Researcher: This site on the FAD assembly factor SdhE from Psychrobacter arcticus mixes charged side chains with exposed aromatic and aliphatic ones. An antibody has to cover the greasy parts without burying charges unpaired.

The target is: MTINNQPEPTNEQRRIIYQARRGLKELDFYFEPYIKELYLTAEAAEQESFAQMLTHEDPDLLDYFTNQSRPEDDAMWALVNKIKTWRHSKSLS

The starting Fv is: VH: EVQLVQSGAEVKKPGESLKISCKGSGYNVRDLEIGWVRQMPGKGLEWMGLIIFEYLVSWYSPSFQGQVTISADKSITTAYLQWSSLKASDTAMYYCARVVSPISDKYDSWGQGTLVTVSS VL: DIVMTQTPLSSPVTLGQPASISCRSSQSVLFFGKISVLSWLQQRPGQPPRLLIYEASNRFSGVPDRFSGSGAGTDFTLKISRVEAEDVGVYYCMQDVLFPPTFGGGTKVEIK

This is the structural model for those sequences.
Amino acid sequence: MTINNQPEPTNEQRRIIYQARRGLKELDFYFEPYIKELYLTAEAAEQESFAQMLTHEDPDLLDYFTNQSRPEDDAMWALVNKIKTWRHSKSLS
Amino acid sequence: EVQLVQSGAEVKKPGESLKISCKGSGYNVRDLEIGWVRQMPGKGLEWMGLIIFEYLVSWYSPSFQGQVTISADKSITTAYLQWSSLKASDTAMYYCARVVSPISDKYDSWGQGTLVTVSS
Amino acid sequence: DIVMTQTPLSSPVTLGQPASISCRSSQSVLFFGKISVLSWLQQRPGQPPRLLIYEASNRFSGVPDRFSGSGAGTDFTLKISRVEAEDVGVYYCMQDVLFPPTFGGGTKVEIK
């Protein structure tokens, strides 16, 4: 039984957290609450989808989050929308 | 109330290593982000990098990537700036500052500075 | 990197008179086209910097109302309506909309 309420990231997860800070504030606005609250406890498939999303270039990512385009992969698009929904729920709380 | 207290002034020779510290008090470690800023004598401010304490992940300005190491010890709420081999051009005042993230990037609390002098 | 250009480099002012400091960014510092992520810092002689203005125009807690910030996008101004002796120092603008954060070169305010 884990008694840790805050999982420590693995070195691979630290690498993903490093890559998720894009340095474009609009993207960091979306990624930060997901990284802080959801990423480390997400299922492995979702974590892998997130890692793949981060290989996309910043202009493409911004287009996804601003509804200017979507990624071809349906699971990645669902993850984009999960991240958006979570970000906006934090602004309200 | 919140404070950032930095380690004392250092006088070093080229090629020596150095690790300076920035201890926070009054902060929630889970939300703490510390940035480092260099000010060379008589010059302006230069942003060096930051660390997020929750994850112990650091980011560097391209100008400082590979030149310094930013680290932290969560248990004592302390950030570090470290050189493996100092150069005379590293002579400067070094400040740590709390970064309020993610949307409003306010540098709202500053350490007192650590003067590092590197001379032959 | 976003280049922040401040003018003037030095602003000698008569005590009690206004001072005006300009900051221009090499590209927009707007967040979602709405909020300018532009801060002004004050560094008094021998002291660390302190935050004066954030988001271009919001005074930080404890900052006197003689300090005001204005502008949007790429052109910003810090004004001191009536300069006091304690206002001597160097003022920096700073953007943090695009990594890495960058500072202007500084404007020295001094009493003439």
């Amino acid at each position: 039984m884990t008694i840790n309420n805050q999982p420590e990231p693995t070195n691979e997860q630290r690498r993903i957290i490093y890559q998720a800070r894009r340095g474009l504030k609009e993207l960091d606005f979306y990624f930060e609450p997901y990284i802080k609250e959801l990423y480390l406890t997400a299922e492995a498939a979702e974590q892998e989808s997130f890692a793949q999303m981060l290989t996309h270039e910043d202009p493409d990512l911004l287009d996804y989050f601003t509804n200017q385009s979507r990624p071809e992969d349906d699971a990645m698009w669902a993850l984009v929308n999960k991240i958006k929904t979570w970000r906006h729920s934090k602004s309200l709380s | 109330e919140v404070q950032l207290v930095q380690s004392g002034a250092e006088v070093k020779k080229p090629g020596e290593s150095l690790k300076i510290s920035c201890k926070g008090s009054g902060y929630n470690v889970r939300d703490l982000e510390i940035g480092w800023v260099r000010q060379m004598p008589g010059k302006g401010l230069e942003w060096m990098g930051l660390i997020i304490f929750e994850y112990l992940v650091s980011w560097y300005s391209p100008s400082f990537q590979g030149q310094v190491t930013i680290s932290a010890d969560k248990s004592i709420t302390t950030a570090y700036l470290q050189w493996s081999s100092l150069k005379a051009s590293d002579t400067a005042m070094y400040y740590c500052a709390r970064v309020v993230s993610p949307i409003s990037d306010k540098y709202d609390s500053w350490g007192q500075g650590t003067l590092v002098t590197v001379s032959s | 990197d976003i280049v922040m250009t401040q003018t003037p480099l030095s602003s000698p002012v008569t005590l009690g008179q206004p001072a005006s400091i300009s900051c221009r960014s090499s590209q927009s510092v707007l967040f979602f086209g709405k909020i300018s992520v532009l801060s002004w810092l004050q560094q008094r002689p021998g002291q660390p910097p302190r935050l004066l203005i954030y988001e271009a125009s919001n005074r930080f807690s404890g900052v006197p109302d003689r300090f005001s910030g204005s502008g949007a996008g790429t052109d910003f101004t810090l004004k001191i309506s009536r300069v006091e002796a304690e206002d001597v120092g160097v003022y920096y603008c700073m953007q943090d909309v695009l990594f890495p954060p960058t500072f202007g070169g500084g404007t020295k305010v001094e009493i003439k």

Modeller: Every structure and binding effect here comes from prediction rather than measurement. Numbering is sequential along each chain. Binder residues carry HC or LC, for heavy or light chain, and unprefixed residues are the target's.

Researcher: The start is the current lead. What about HC V57→H in CDR-H2 with HC I103→W in CDR-H3?

Modeller: That mutant is expected to be a weaker binder. Histidine keeps Y18 but trades R14 for I17. Tryptophan touches more of the target but drops this position's backbone hydrogen bond to K25, and HC W59 loses its bond to Y18. Neither swap can be blamed alone.

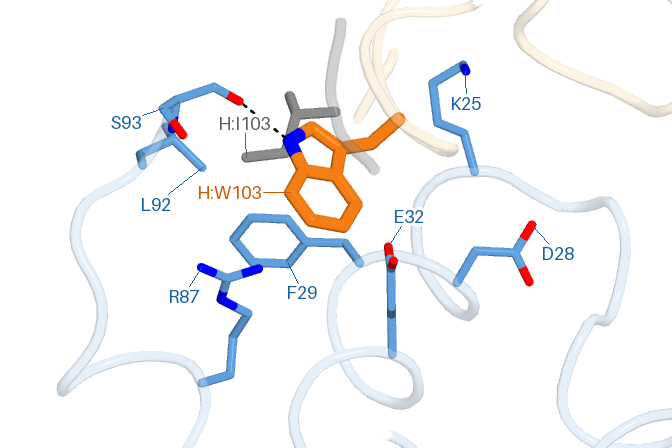
HC I103→W near K25, F29, E32 and S93, with the old side chain gray, the new orange and target residues blue. Each close-up shows one of several predicted models, with close polar atoms joined by dashes; only those that persist from model to model count as bonds in the text.

Researcher: And HC Y55→W, in CDR-H2?

Modeller: Predicted binding is about the same, so tyrosine stays. Both rings rest on I17 and I35, and the backbone bond to R14 persists. Tryptophan also reaches P9 and K36, while LC L98 slips off L24.

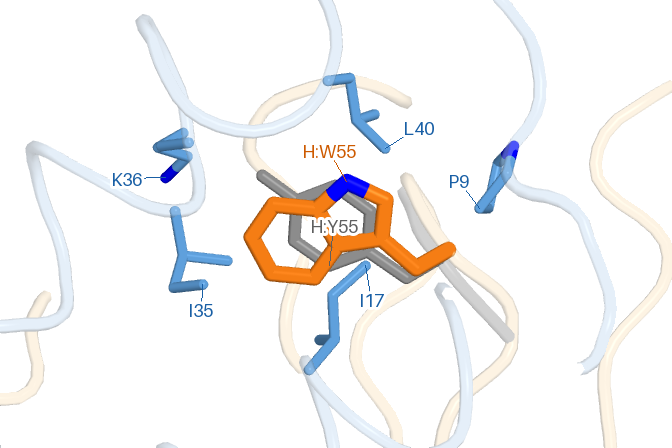
HC Y55→W with P9, I17, I35 and K36.

Researcher: What does HC R30→D do in CDR-H1?

Modeller: It is expected to give a stronger binder, which becomes the current lead. Arginine has no steady partner, and aspartate only grazes N4 and K36, but HC E54 gains a salt bridge to K36. A more negative surface plausibly suits that lysine.

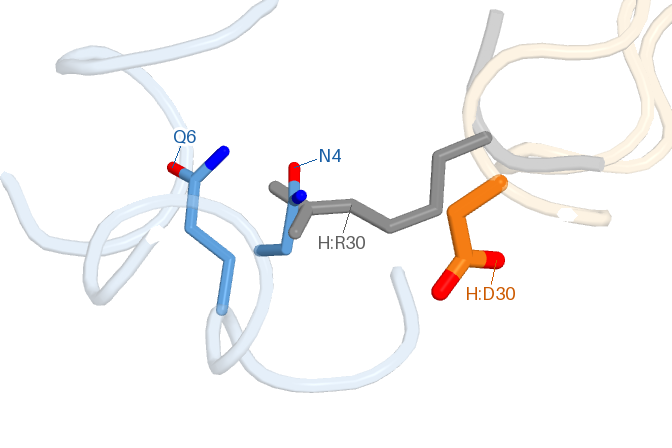
HC R30→D with N4 and Q6.

Researcher: And HC E33→R, in the same loop?

Modeller: A far weaker binder is expected, with no reliable placement on the target. The glutamate has no steady contact in the current lead, but pairs with R21 in the starting model, so arginine may bring like charges together.

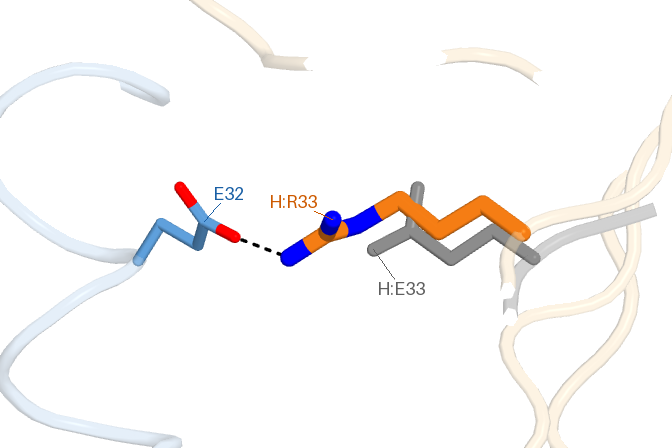
HC E33→R with E32.

Researcher: How does HC Y55→W fare now that HC D30 is present?

Modeller: Expected binding is again essentially unchanged, and the swap is left out. The larger ring adds P9 and K36 as before, while HC D31 loses its salt bridge to K36. The gains and losses may cancel.

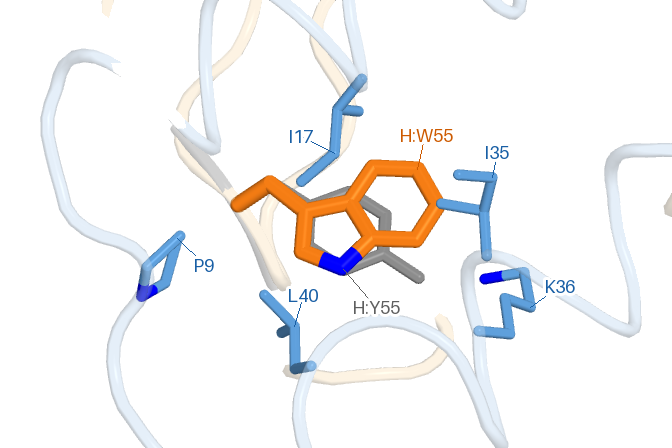
HC Y55→W with P9, I17, I35 and K36.

Researcher: What about LC L98→N, in CDR-L3?

Modeller: This is expected to be a weaker binder. Leucine lies against L24, whereas asparagine merely brushes G23 and L24. A polar amide is probably a poor substitute in that hydrophobic contact.

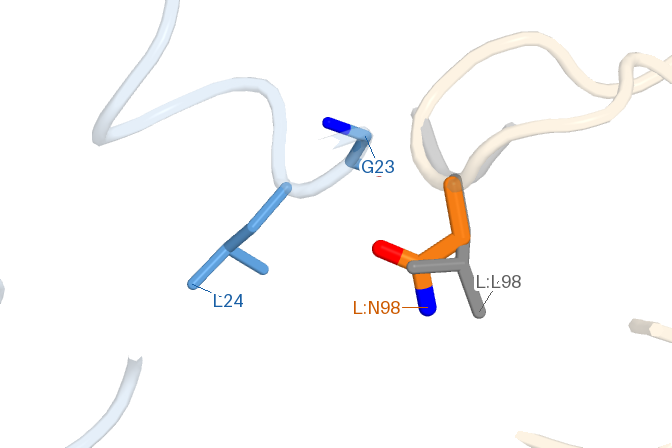
LC L98→N with G23 and L24.

Researcher: Take HC V57→L with LC F32→R, in CDR-L1.

Modeller: Expect a much weaker binder, with no dependable model of the complex. The valine touches R14 and Y18, and the phenylalanine covers E26, F29 and Y30. Putting a charge on that aromatic patch looks costly, though the leucine could contribute too.

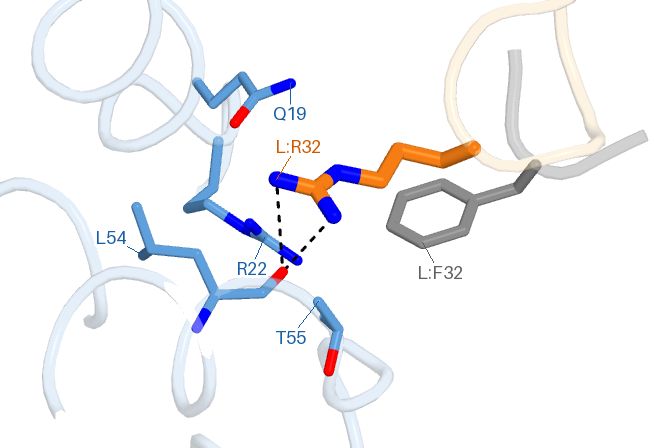
LC F32→R, with the old binder laid onto the new pose, near Q19, R22, L54 and T55.

Researcher: And HC E54→W with HC W59→V, both in CDR-H2?

Modeller: The pair is expected to make a far weaker binder, and its position on the target is uncertain. One swap removes the charge pairing with K36. The other removes a ring that lies on Y18 and R21 and hydrogen-bonds to the Y18 backbone. Either loss could matter.

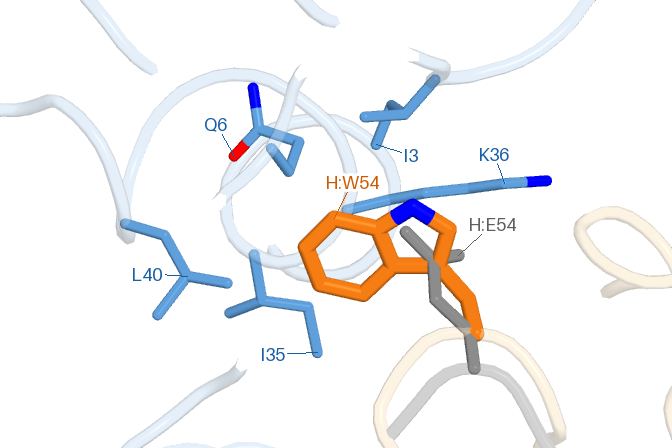
HC E54→W with I3, Q6, I35 and K36.

Researcher: What of HC E54→Y with LC V97→S, in CDR-L3?

Modeller: Here too a far weaker binder is expected, without a trustworthy pose. Tyrosine cannot form the K36 salt bridge. LC V97 bonds to K25 backbone to backbone, which serine could do in principle, but the two effects cannot be separated.

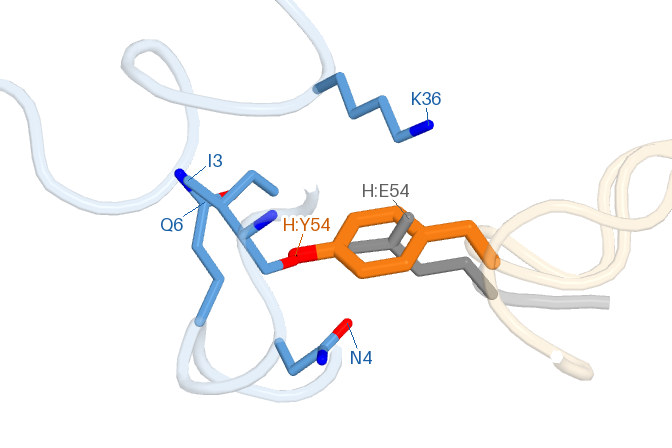
HC E54→Y with I3, N4, Q6 and K36.

Researcher: How about HC P102→W, in CDR-H3, with LC V97→F?

Modeller: This mutant is expected to be a slightly stronger binder and becomes the current lead. Proline touches only E32, while tryptophan also spreads over A20, R21, D28, F31 and I35. Phenylalanine keeps the backbone bond and adds contact with L24, K25 and E26. LC D96 gains a salt bridge to K25 as HC D31 loses one to K36. Much new contact yields little, and neither swap earns separate credit.

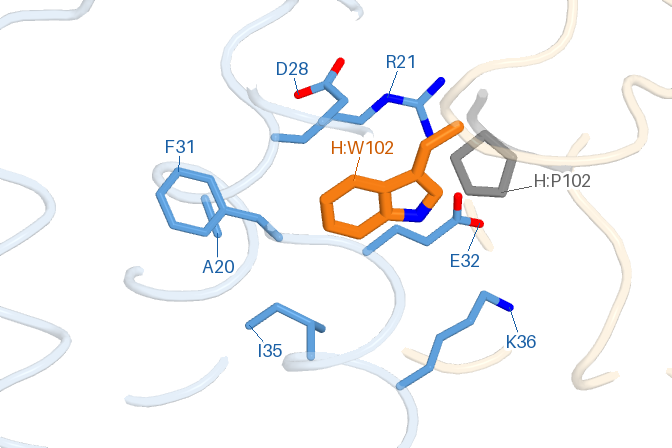
HC P102→W with A20, R21, D28, F31, E32 and I35.

Researcher: Then LC F97→H?

Modeller: A slightly stronger binder is expected, so histidine joins the current lead. It gives up L24 but stays against K25 and E26, retains the backbone bond and adds a hydrogen bond to E26. A polar ring seems to suit these charged neighbours.

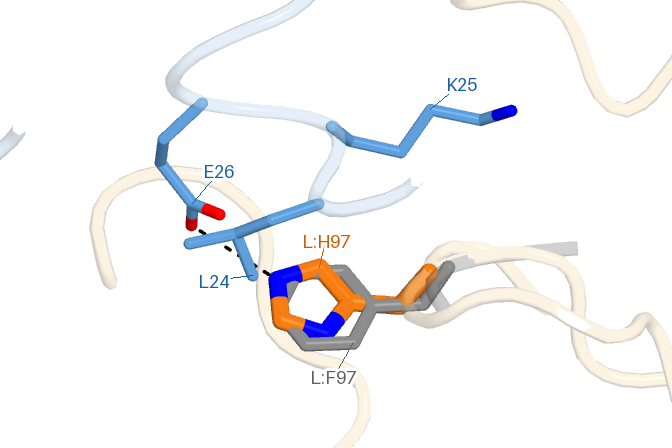
LC F97→H with L24, K25 and E26.

Researcher: And LC H97→L?

Modeller: That is expected to be a weaker binder. Leucine keeps only the backbone bond to K25, losing the ring's packing and its hydrogen bond to E26. Hydrophobicity alone appears insufficient here.

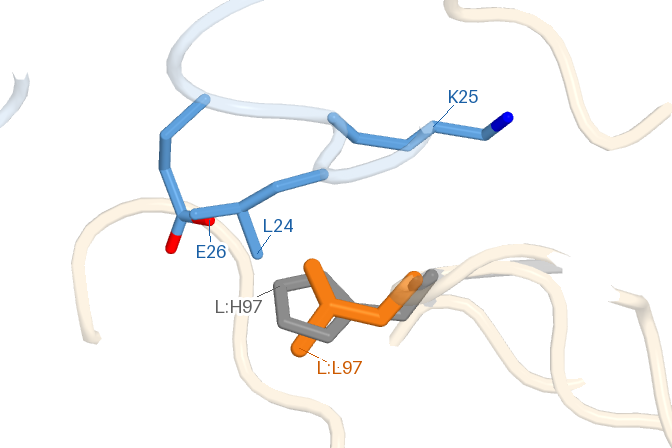
LC H97→L with L24, K25 and E26.

Researcher: What happens with HC E54→M alone?

Modeller: It is expected to bind about equally well, so glutamate stays. In the current lead the glutamate only skims E8 and K36. Methionine settles against T2 and N4, and HC E33 picks up a salt bridge to K36. An acid at this position therefore seems dispensable in this setting.

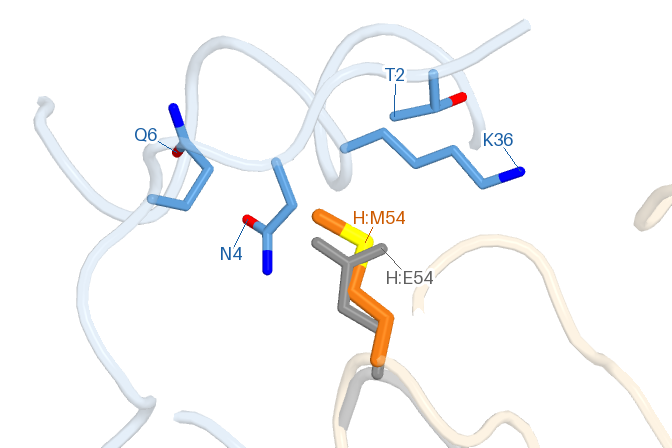
HC E54→M with T2, N4, Q6 and K36.

Researcher: And HC D30→S with HC S104→E, in CDR-H3?

Modeller: Together they are expected to give a weaker binder. The new serine touches I3, where aspartate has no steady partner, and HC position 104 hardly reaches the target either way. Elsewhere, HC W59 leaves I17, and LC D96 and LC H97 lose packing against K25. The cost may be indirect, since the swapped residues' contacts don't explain it.

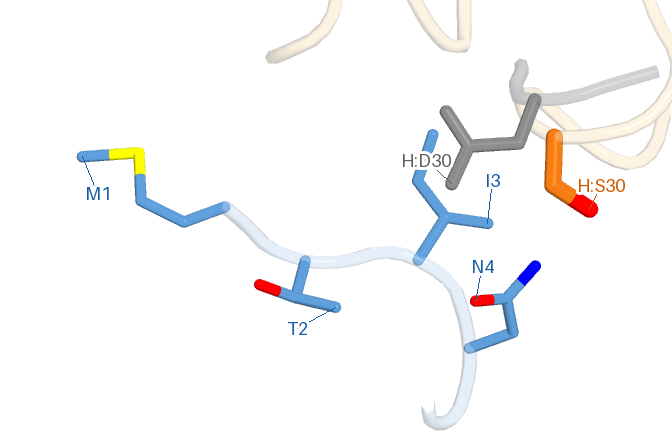
HC D30→S with M1, T2, I3 and N4.

Researcher: What about HC W59→L by itself?

Modeller: A far weaker binder is expected. Leucine still meets Y18 and R21, but loses I17 and the hydrogen bond to the Y18 backbone, and HC L50 comes off R21. The indole probably matters both as a broad surface and as a hydrogen-bond donor.

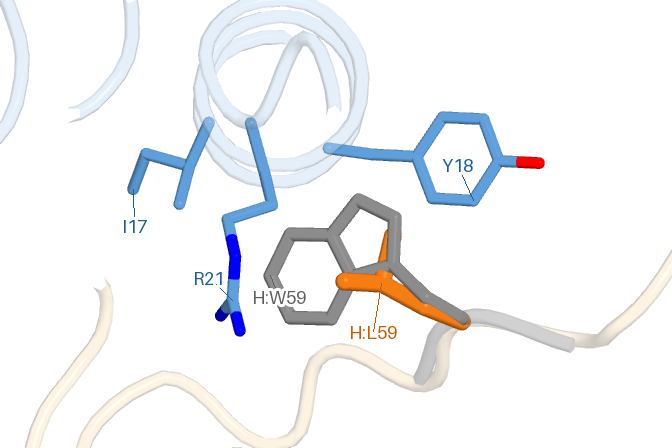
HC W59→L with I17, Y18 and R21.

Researcher: Consider HC S101→K in CDR-H3 with LC F31→D in CDR-L1.

Modeller: This is expected to be a much weaker binder, with no convincing docked arrangement. The serine scarcely meets E32, but the phenylalanine covers K25, E26 and F29. Aspartate would remove that cover and put an acid near E26, although lysine's bulk might also interfere.

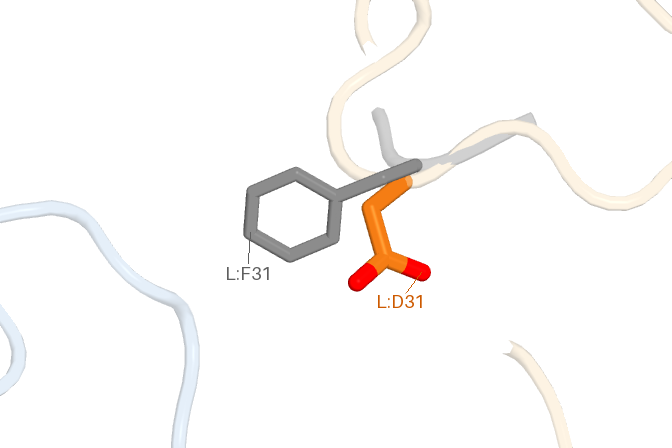
LC F31→D, with the old binder laid onto the new pose and no target residue close enough to draw.

Researcher: And HC W59→E with HC W102→G?

Modeller: The expectation is a far weaker binder. Glutamate forms a salt bridge with R21 but loses I17 and the Y18 hydrogen bond. Glycine gives up the broad HC W102 contact and only grazes K25. Given the leucine result, losing HC W59 could account for much of this.

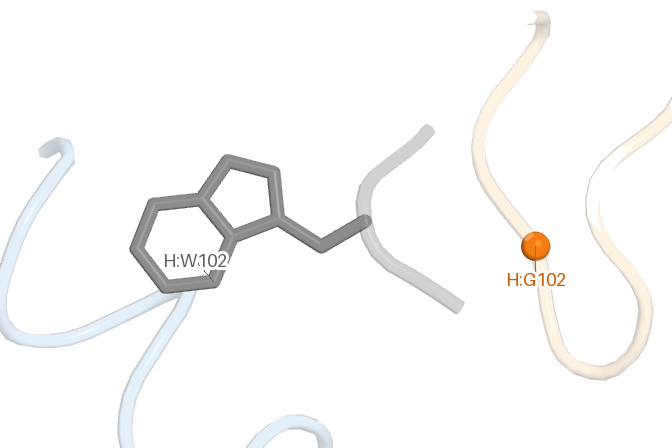
HC W102→G, with the old binder laid onto the new pose and no target residue close enough to draw.

Researcher: What about HC W102→G with LC F99→T, in CDR-L3?

Modeller: That mutant is expected to be a stronger binder and becomes the current lead. Threonine keeps phenylalanine's backbone bond and packing with G23. Glycine again barely reaches K25, and HC I103 loses its packing, while HC D105 gains a salt bridge to K25 and LC F32 reaches L62. A more flexible loop might help that charge pair form, but the contacts don't fully explain the gain, and neither swap is isolated.

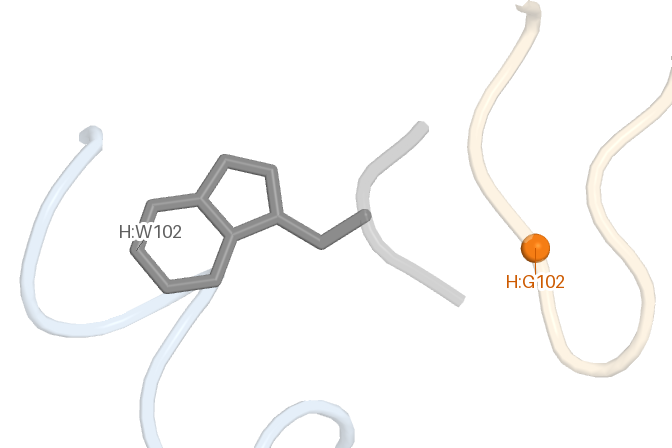
HC W102→G, with the old binder overlaid on the new pose and no target residue within drawing range.

Researcher: Which design ranks highest overall?

Modeller: That one, which is expected to be a far stronger binder than the start. Relative to the start, it carries HC R30→D, HC P102→G, LC V97→H and LC F99→T.

Its sequence is: VH: EVQLVQSGAEVKKPGESLKISCKGSGYNVDDLEIGWVRQMPGKGLEWMGLIIFEYLVSWYSPSFQGQVTISADKSITTAYLQWSSLKASDTAMYYCARVVSGISDKYDSWGQGTLVTVSS VL: DIVMTQTPLSSPVTLGQPASISCRSSQSVLFFGKISVLSWLQQRPGQPPRLLIYEASNRFSGVPDRFSGSGAGTDFTLKISRVEAEDVGVYYCMQDHLTPPTFGGGTKVEIK

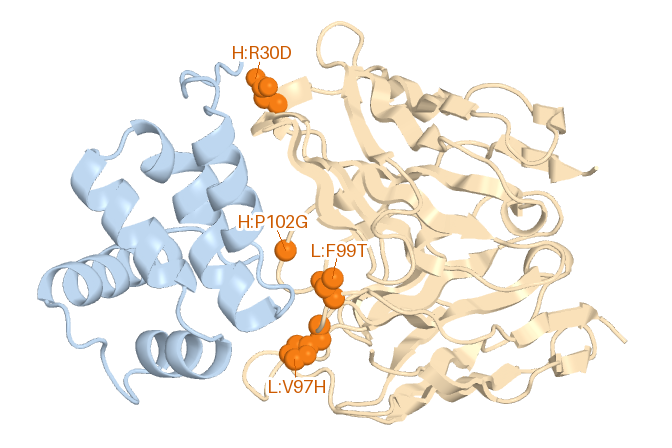
The whole final complex, with the target pale blue, the binder pale orange and side chains that differ from the start as orange spheres.

Researcher: So what does this target want from a binder?

Modeller: The predictions favor tryptophan at HC 59, against I17, Y18 and R21, and leucine at LC 98, against L24. Paired swaps also suggest keeping LC F31 and LC F32 aromatic around E26. CDR-L3 holds G23 and K25 through its backbone, with a polar ring preferred at LC 97 and threonine sufficient at LC 99.

They also favor acids facing the target's basic residues: HC D31 and the replaceable HC E54 at K36, HC E33 at R21, and HC D105 and LC D96 at K25. They argue against arginine at HC 30 or HC 33, a smaller side chain at HC 59, and asparagine at LC 98. Added bulk is no dependable route to stronger predicted binding, since tryptophan brings no gain at HC 55 and the best design has glycine at HC 102.